# Changing a nanobody against a GntR-type protein

The target was an HTH gntR-type domain-containing protein from Eubacteriales.

Target sequence, possibly one domain of the protein: MSWEIKSGLPIYTQLLEELKRRIVSGQYEPGEKLLPVRELAQEAKVNPNTMQKALAELERQNLVYAVRTTGRYITEDIQLIEQTKDEFARSHVQTYYKEMSTLGYEKRDMVRMITEYNEEDGR

Starting nanobody, numbered sequentially along the chain: DVQLVESGGGLVQPGGSLRLSCAASESIVSIPMMAWYRQGPGEQRELVAVIFKKGTISYADSVKGRFTISRDNAKNMVYLLMSNLRPEDTAVYYCNRFSFNPWGQGTQVTVSS

The predicted pose of the binder on its target:
């Protein structure tokens, strides 16, 4: 799997967001076994300790669970996954609203810009 | 955009069975998640079942053992086989991509004597 980790930004936060995105998008399925920490860190080209920290936070949030001596698995709580997806999406809307408001845009401009956004051009 | 159209609802007696169909306007092979939801009178919409691209299936506790979700990628169809129906299963049933996507009209299921 491709990881887009920017070295100039907090690596831990990027790992956590990407792992959550994989869970809520269905790229990781409920009950799926994750790669070992070292292999995930190798794929992402990050320090294993940083990856371990990100996985531990997902465990605290109940999005992954550990089975002793076997590994880590994606939660089977589909309602939690749906709730997490909703929260993740609303957080992005909040960030967009806050940043665009700082630039002087009003809500109607933000709605118009999204409506006019062309995925093929990236504009 | 993939459009989803629900069908197969109707009136059925308690203990009966129905199969709901969800027809997609485009290929569903690459869609990560397909789901059935339902909304009873005066209630919030709730997740009933979800089927993932790799074949993982999950059900709400209230329907486990009675409902079966399946997908037929060749026909661009998702199904919900409902067995041993109860009055509490009365609702409008919706097919969706497990997201905030626009909802279809749904299909009414009524379980009544």
């Amino acid at each position: 799997m491709s990881w887009e980790i920017k070295s100039g930004l907090p690596i831990y936060t990027q790992l956590l967001e990407e792992l959550k995105r994989r869970i809520v998008s269905g790229q990781y399925e409920p009950g799926e076994k994750l790669l070992p920490v070292r292999e995930l860190a190798q794929e992402a080209k990050v320090n294993p300790n940083t990856m371990q920290k990100a996985l531990a936070e997902l465990e605290r949030q109940n999005l992954v669970y550990a089975v002793r001596t076997t590994g880590r698995y994606i939660t089977e709580d589909i309602q939690l996954i749906e709730q997490t997806k909703d929260e993740f999406a609303r957080s992005h809307v909040q960030t967009y609203y806050k940043e665009m408001s700082t630039l002087g845009y009003e809500k109607r401009d933000m709605v118009r810009m999204i409506t006019e956004y062309n995925e093929e051009d990236g504009r | 955009d993939v459009q989803l159209v629900e069908s197969g609802g109707g009136l059925v007696q308690p203990g009966g069975s129905l199969r709901l169909s969800c027809a997609a306007s485009e290929s569903i092979v690459s869609i990560p998640m397909m789901a059935w939801y339902r909304q009873g009178p005066g209630e919030q919409r709730e997740l009933v079942a979800v089927i993932f691209k790799k074949g993982t299936i999950s059900y709400a506790d209230s329907v486990k053992g009675r409902f079966t979700i399946s997908r037929d990628n060749a026909k661009n169809m998702v199904y919900l086989l409902m067995s041993n129906l109860r009055p509490e299963d009365t609702a409008v049933y919706y097919c969706n991509r497990f997201s905030f996507n626009p909802w279809g009209q749904g299909t009414q299921v009524t379980v009544s004597s």

All structures and outcomes here were computed predictions, and none was tested by experiment.

1. In silico, proline in place of Lys53, serine in place of Thr56 and alanine in place of Ser58, all in the binder's CDR2, lowered predicted affinity. Thr56 had hydrogen-bonded to the target's Glu29 through both backbone and side chain, and rested against Pro30. Serine, a methyl group smaller, lost the backbone bond and Pro30, perhaps loosening the loop's fit. Pro53 reached the target's Gly26, but the binder's Met33 left it. The starting design stayed.

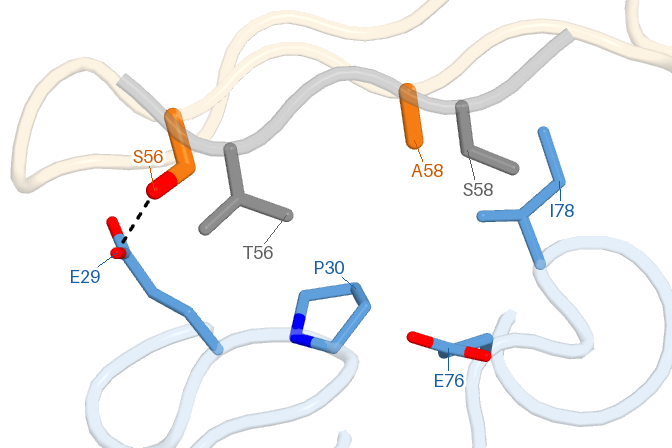
Serine in place of Thr56 and alanine in place of Ser58 near the target's Glu29, Pro30 and Ile78, with old side chains gray, new ones orange and target residues blue. Here and below, any dashes link polar atoms that lie close in one sampled model; the text goes by what most predictions agree on, which may be fewer bonds.

2. Threonine in place of Pro32, tryptophan in place of Thr56 and glutamate in place of Phe98 looked like a major downgrade in modelled binding. No reliable complex emerged. The binder's Phe98, in CDR3, had lain against the target's Ile78, Ile81 and Glu82, so glutamate may have put a charge beside both hydrophobic side chains and another acid. Tryptophan may also have been too bulky for the threonine's spot.

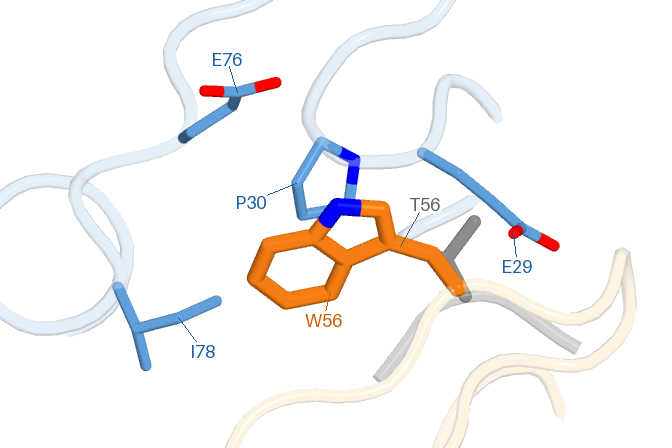
Tryptophan in place of Thr56, with the target's Glu29, Pro30, Glu76 and Ile78.

3. For glutamine in place of Lys54, arginine in place of Gly55 and tyrosine in place of Phe98, predicted binding was much weaker. The model could not place the nanobody with confidence. Lys54 had formed a salt bridge with the target's Glu32, which neutral glutamine could not reproduce. Losing glycine's flexibility or adding a hydroxyl near the target's isoleucines could also have hurt.

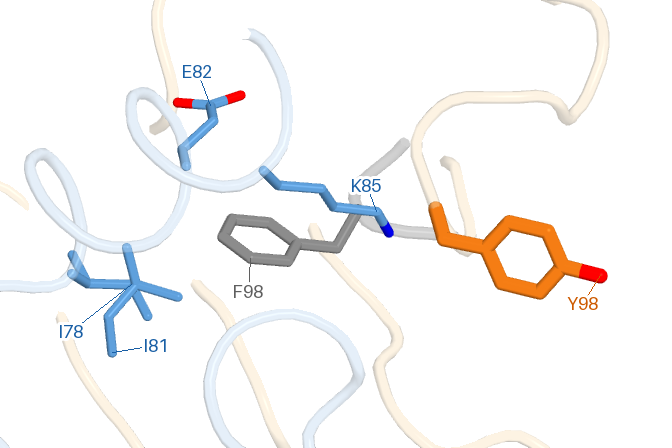
Tyrosine in place of Phe98, overlaid on the earlier design's pose beside the target's Ile78, Ile81, Glu82 and Lys85.

4. In silico, arginine in place of Lys54 and isoleucine in place of Ser99 were expected to reduce affinity. Arginine kept the salt bridge to the target's Glu32 and added one to Glu29, while isoleucine settled against the target's Lys85, which serine had only brushed. However, the binder's Thr56 lost its backbone hydrogen bond to Glu29. That disturbance may have outweighed the extra charge pairing, and the starting design remained in place.

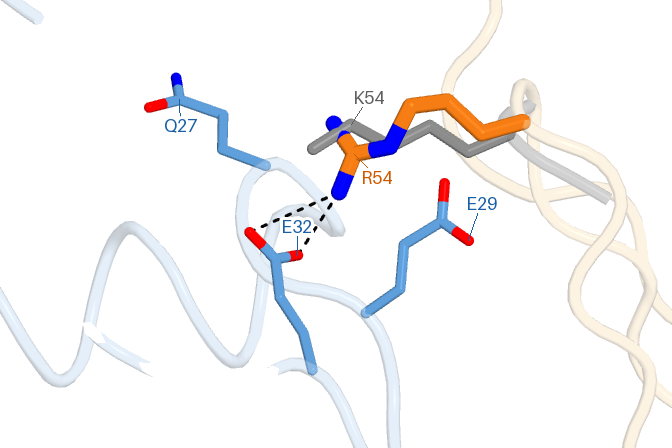
Arginine in place of Lys54, with the target's Gln27, Glu29 and Glu32.

5. Leucine in place of Pro32, glutamine in place of Met33 and tyrosine in place of Phe52 looked like an upgrade in modelled binding. In CDR1, leucine extended proline's contact with the target's Gly26 to Ser25. Glutamine kept methionine's packing there and added a hydrogen bond to the backbone of the target's Val24, plausibly because a helix end offers free carbonyls to an amide. Tyr52 still covered the target's Gly26, Glu29 and Pro30, though it lost Ile78. The credit could not be divided, and all three changes went into the best design so far.

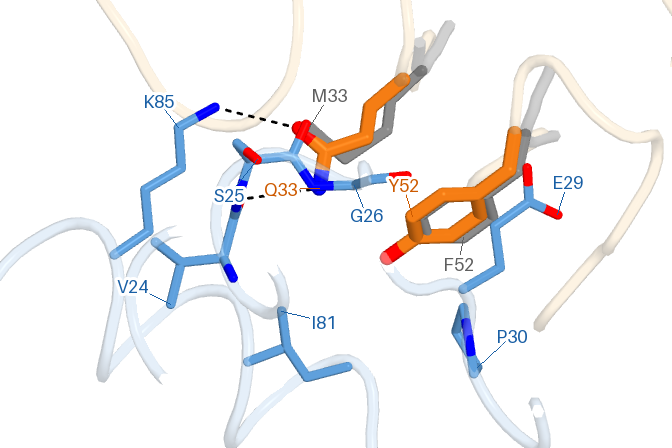
Tyrosine in place of Phe52 and glutamine in place of Met33, with the target's Val24, Ser25, Gly26, Glu29 and Pro30.

6. For proline in place of both Val50 and Tyr52, with arginine in place of Lys54, computed binding fell sharply. There was no dependable pose to inspect. Val50 had touched the target's Ile78, and Tyr52 had covered the loop around the target's Pro30. Proline lacks a backbone NH and fits poorly in a β-strand, so these changes may have distorted the strand leading into CDR2.

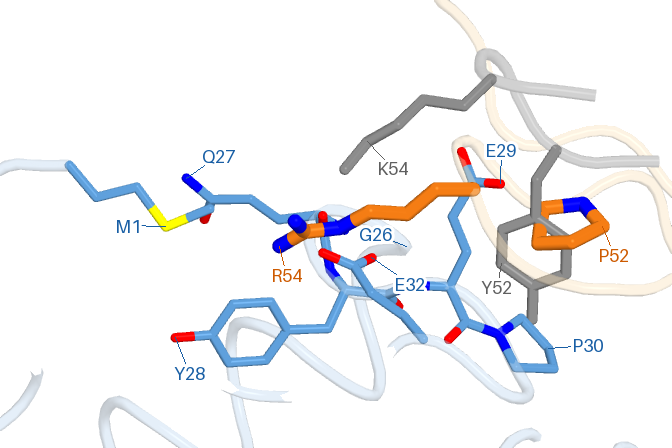
Arginine in place of Lys54 and proline in place of Tyr52, overlaid on the earlier design's pose near the target's Gly26, Glu29, Pro30 and Glu32.

7. In silico, aspartate in place of Tyr52 and valine in place of Ser58 greatly lowered expected affinity. The binding mode became uncertain. Aspartate replaced a broad ring with a short, negative side chain at a position facing the target's Glu29, so lost packing and repulsion were likely causes. The effect of valine, where serine had met the target's Ile78, could not be read separately.

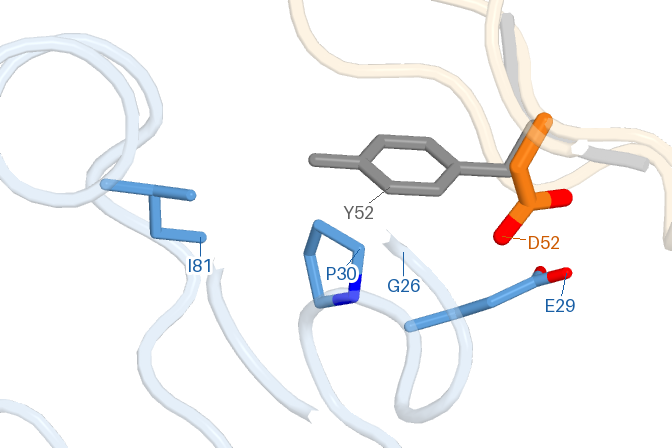
Aspartate in place of Tyr52, overlaid on the earlier design's pose with the target's Gly26, Glu29, Pro30 and Ile81.

8. Arginine in place of Lys54, proline in place of Phe98 and leucine in place of Phe100 came out as a downgrade in predicted binding. Arginine paired with the target's Glu29 and Glu32 and hydrogen-bonded to the backbone of Gln27. Proline, however, gave up Phe98's packing on the target's Ile81 and Glu82 and its backbone hydrogen bond to Lys85, and Leu100 only grazed the target's Ala89. The weakened CDR3 contact probably cost more than arginine supplied.

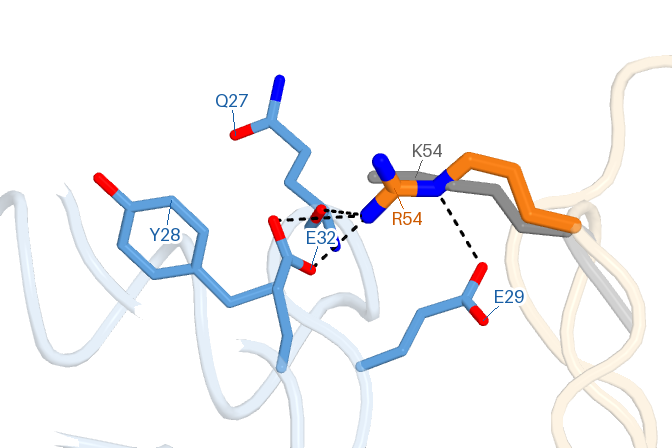
Arginine in place of Lys54, with the target's Gln27, Tyr28, Glu29 and Glu32.

9. For phenylalanine in place of Tyr52 and methionine in place of Ser99, predicted binding was weaker. Phenylalanine regained the target's Ile78, and methionine lay along Glu82, Lys85 and Asp86. But Ser99 had hydrogen-bonded to the target's Glu82 in the best design so far, and this bond vanished, as did the one from the binder's framework residue Tyr37. Leaving that carboxylate without these partners may have offset the added packing.

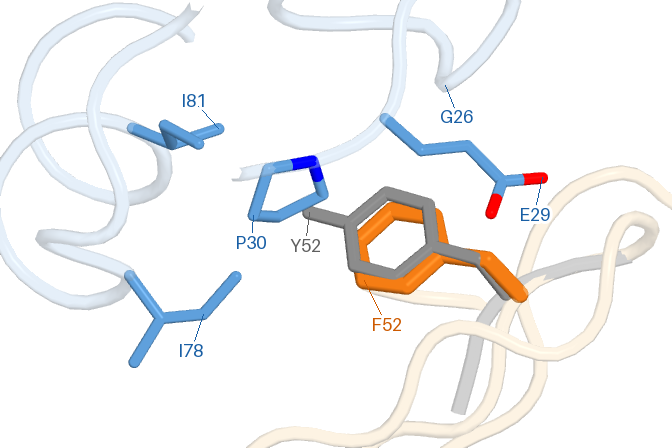
Phenylalanine in place of Tyr52, with the target's Gly26, Glu29, Pro30, Ile78 and Ile81.

10. In silico, arginine in place of Gln33 and leucine in place of Met34 left expected affinity about the same. Arginine traded glutamine's contacts with the target's Val24, Ser25 and Gly26 for a salt bridge to Glu82. The binder's Phe98 picked up the target's Ser25 but lost Ile81, Glu82 and Lys85. Neither residue at binder position 34 made lasting contact. Gains and losses apparently cancelled, and the changes were not kept.

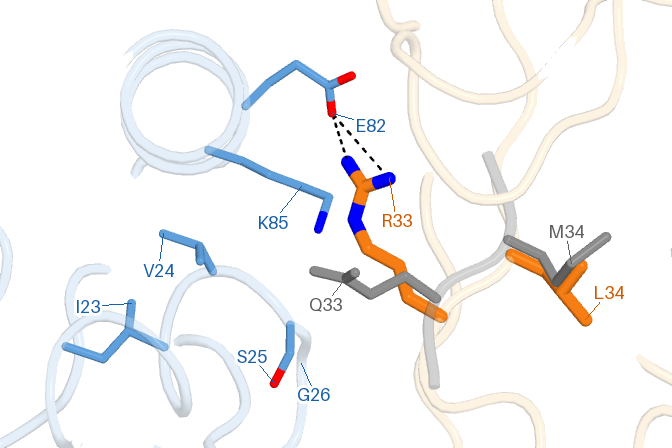
Arginine in place of Gln33 and leucine in place of Met34, with the target's Val24, Ser25, Gly26, Glu82 and Lys85.

11. Methionine in place of Tyr52, threonine in place of Ser58 and arginine in place of Ser99 looked like a steep downgrade in computed binding. No trustworthy pose was found, leaving the cause open. Flexible methionine may have covered the target's Gly26 and Pro30 less well than a flat ring. Arginine may have crowded the spot where serine had bonded to the target's Glu82.

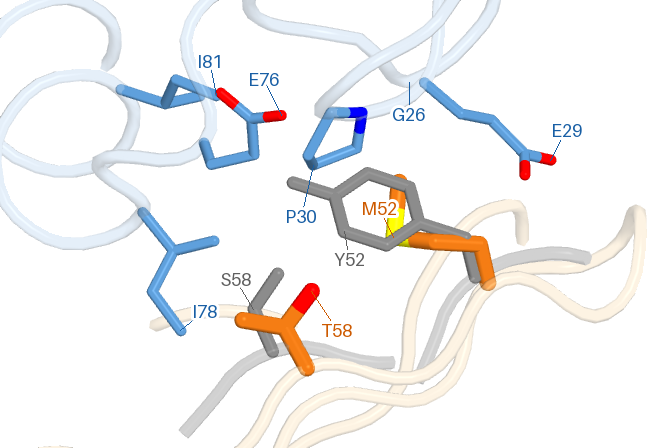
Methionine in place of Tyr52 and threonine in place of Ser58, with the target's Gly26, Glu29, Pro30 and Ile78.

12. For lysine in place of Gly55, glycine in place of Thr56 and threonine in place of Ser58, modelled binding declined. The binder's Lys55 and Gly56 both made backbone hydrogen bonds to the target's Glu29, and Thr58 kept the contact with Ile78. What disappeared was Thr56's side-chain bond to Glu29 and its packing on Glu29 and Pro30. As in variant 1, this suggested that threonine's hydroxyl and methyl were useful together.

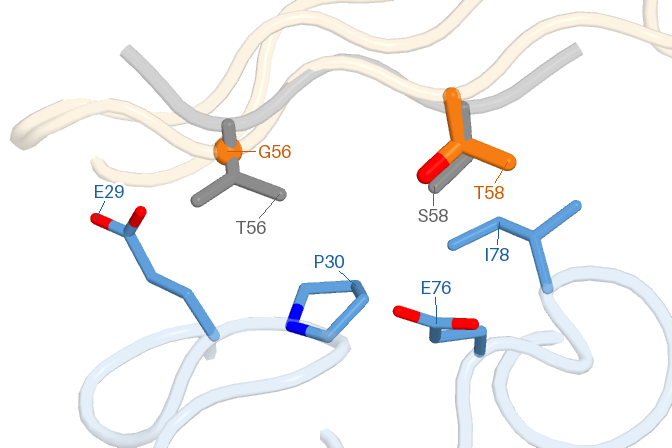
Glycine in place of Thr56 and threonine in place of Ser58, with the target's Glu29, Pro30, Glu76 and Ile78.

13. In silico, valine in place of Leu32 and asparagine in place of Ser58 cut predicted affinity heavily. The shorter valine reached the target's Gly26 but not Ser25, and the binder's Gln33 slipped off Gly26. Asparagine touched the target's Pro30 as well as Ile78, though its polar amide may have suited these nonpolar neighbors poorly. Such modest shifts did not fully explain the size of the drop.

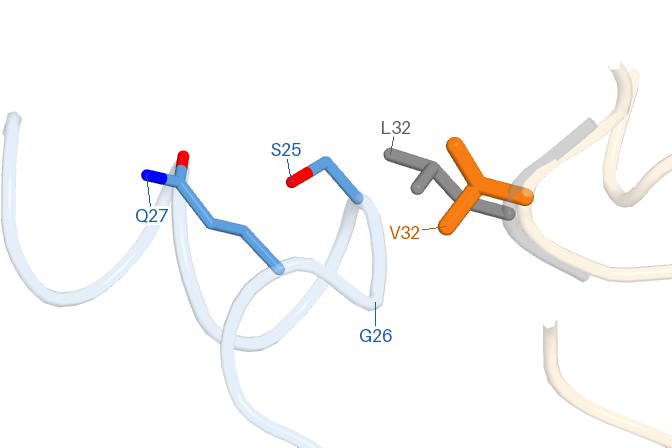
Valine in place of Leu32, with the target's Ser25, Gly26 and Gln27.

14. Leucine in place of Phe98 and glycine in place of Asn101 came out as an upgrade in predicted binding. Leucine kept the packing on the target's Glu82 and the backbone hydrogen bond to Lys85 but lost Ile81, while the binder's Tyr52 gained Ile78. Neither residue at binder position 101 had a stable target contact. Glycine may have let CDR3 relax, but the contacts offered no clear explanation. Both changes joined the best design so far.

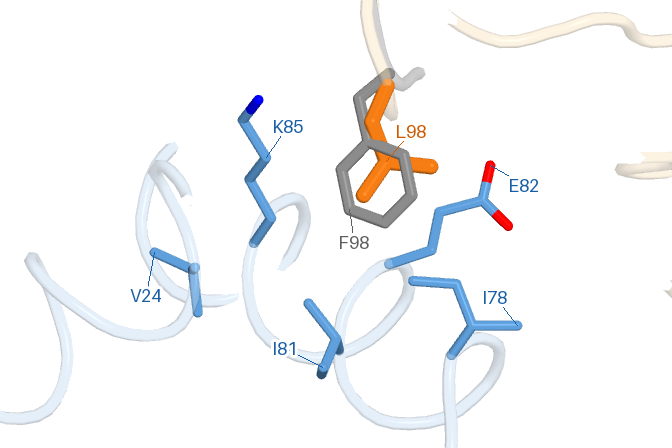
Leucine in place of Phe98, with the target's Ile78, Ile81, Glu82 and Lys85.

15. For serine in place of Leu32 and alanine in place of Val50, computed binding was far weaker. Leucine had by now spanned the target's Ser25, Gly26 and Gln27, and valine had met Ile78. Neither smaller replacement held a contact. The binder's Gln33 also lost its hydrogen bonds to the target's Val24 and Lys85, bonding to the Ser25 backbone instead. Trimming both hydrophobic side chains seemed to unseat the nanobody.

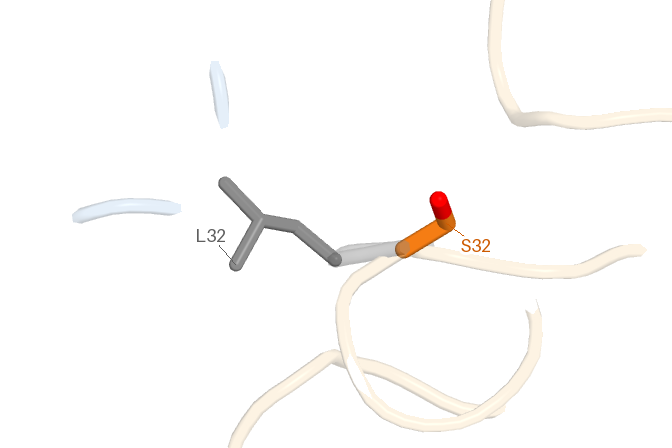
Serine in place of Leu32, with the earlier binder overlaid on the new pose and no target residues drawn.

16. In silico, phenylalanine in place of Leu32, threonine in place of Ser58 and proline in place of Leu98 reduced expected affinity severely. The model settled on no convincing arrangement. Proline may have bent CDR3 away from the target's Lys85, in keeping with the backbone bond lost in variant 8. A rigid ring might also have fitted the target's Ser25 to Gln27 less well than leucine had.

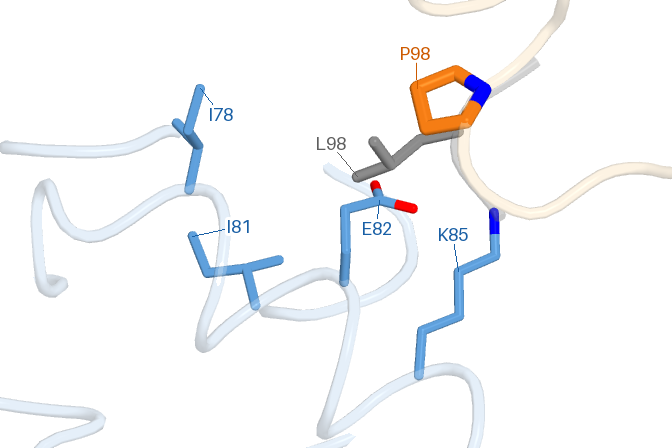
Proline in place of Leu98, with the target's Ile78, Ile81, Glu82 and Lys85.

17. Phenylalanine in place of Leu32 and glycine in place of Lys54 looked like a large downgrade in modelled binding. The pose was again unreliable. Glycine removed the side chain that had lain along the target's Glu29 and paired with Glu32. Phe32 was shared with the previous variant, which raised suspicion of the ring without proving it responsible.

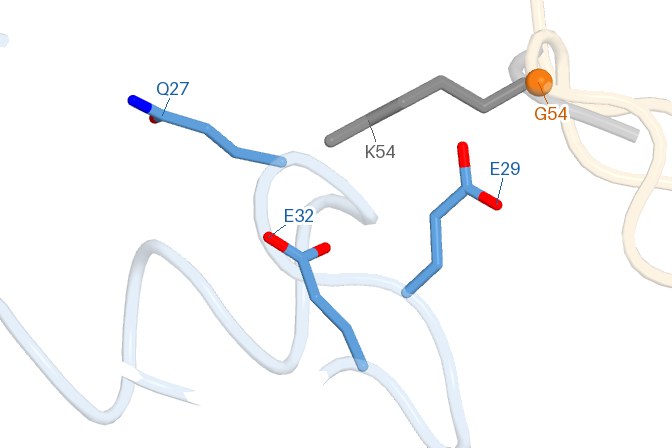
Glycine in place of Lys54, with the target's Gln27, Glu29 and Glu32.

18. For valine in place of Ser58 and phenylalanine in place of Leu98, predicted binding was stronger. Valine touched the target's Pro30 as well as Ile78, giving both a nonpolar partner. The restored Phe98 reached the target's Ile78 and Ile81 while keeping Glu82 and Lys85, and the binder's Arg97 gained a backbone hydrogen bond to Lys85. Fuller cover of this hydrophobic patch probably helped, and both changes were kept. In hindsight, Asp52 was the likelier problem in variant 7, which also carried Val58.

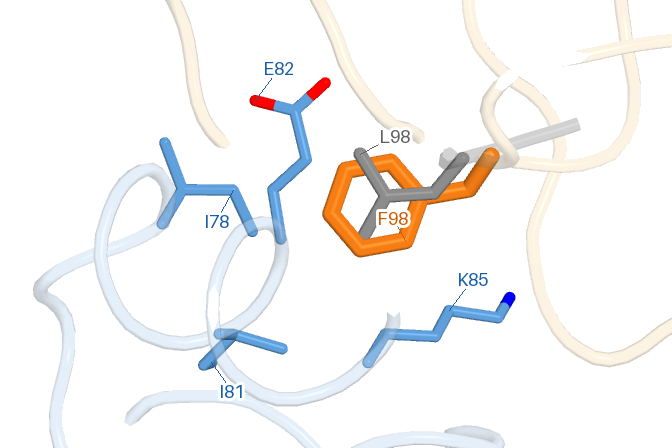
Phenylalanine in place of Leu98, with the target's Ile78, Ile81, Glu82 and Lys85.

Variant 18 was the best design overall, with a confidently modelled interface and much stronger predicted binding than the start. It differed from the starting nanobody by Leu32, Gln33, Tyr52, Val58 and Gly101.

Final sequence: DVQLVESGGGLVQPGGSLRLSCAASESIVSILQMAWYRQGPGEQRELVAVIYKKGTIVYADSVKGRFTISRDNAKNMVYLLMSNLRPEDTAVYYCNRFSFGPWGQGTQVTVSS

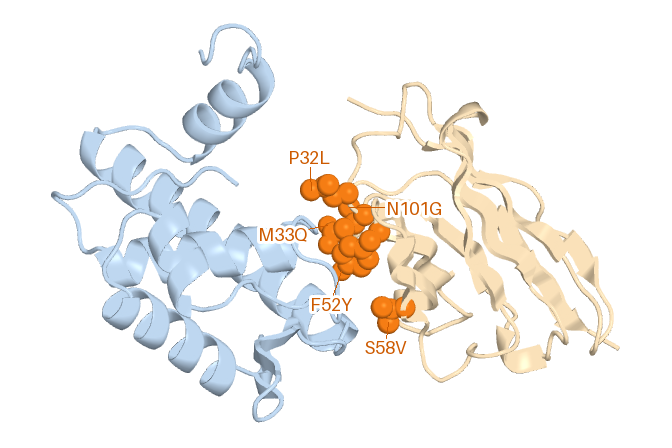
The final complex, with the target pale blue, the binder pale orange and side chains that differ from the start as orange spheres.

Every variant combined changes, so this target's preferences remained inferences. The predictions favored nonpolar cover for the target's Pro30, Ile78 and Ile81, supplied by the binder's Leu47, Val50, Val58, an aromatic ring at 52 and a hydrophobic residue at 98. Along the target's Val24 to Gln27, they favored leucine at binder position 32 beside a hydrogen-bonding glutamine at 33, although a variant with arginine there did about as well.

The target's charged residues were best met by the binder's Lys54 at Glu32, Thr56 at Glu29, Tyr37 at Glu82 and the CDR3 backbone at Lys85. The predictions went against variants with acids at binder positions 52 or 98, prolines at 50, 52 or 98, smaller side chains at 32, 50 or 56, phenylalanine at 32, larger side chains at 99, or any tested replacement for Lys54. Extra salt bridges brought no predicted gain when existing packing or backbone hydrogen bonds were lost alongside them.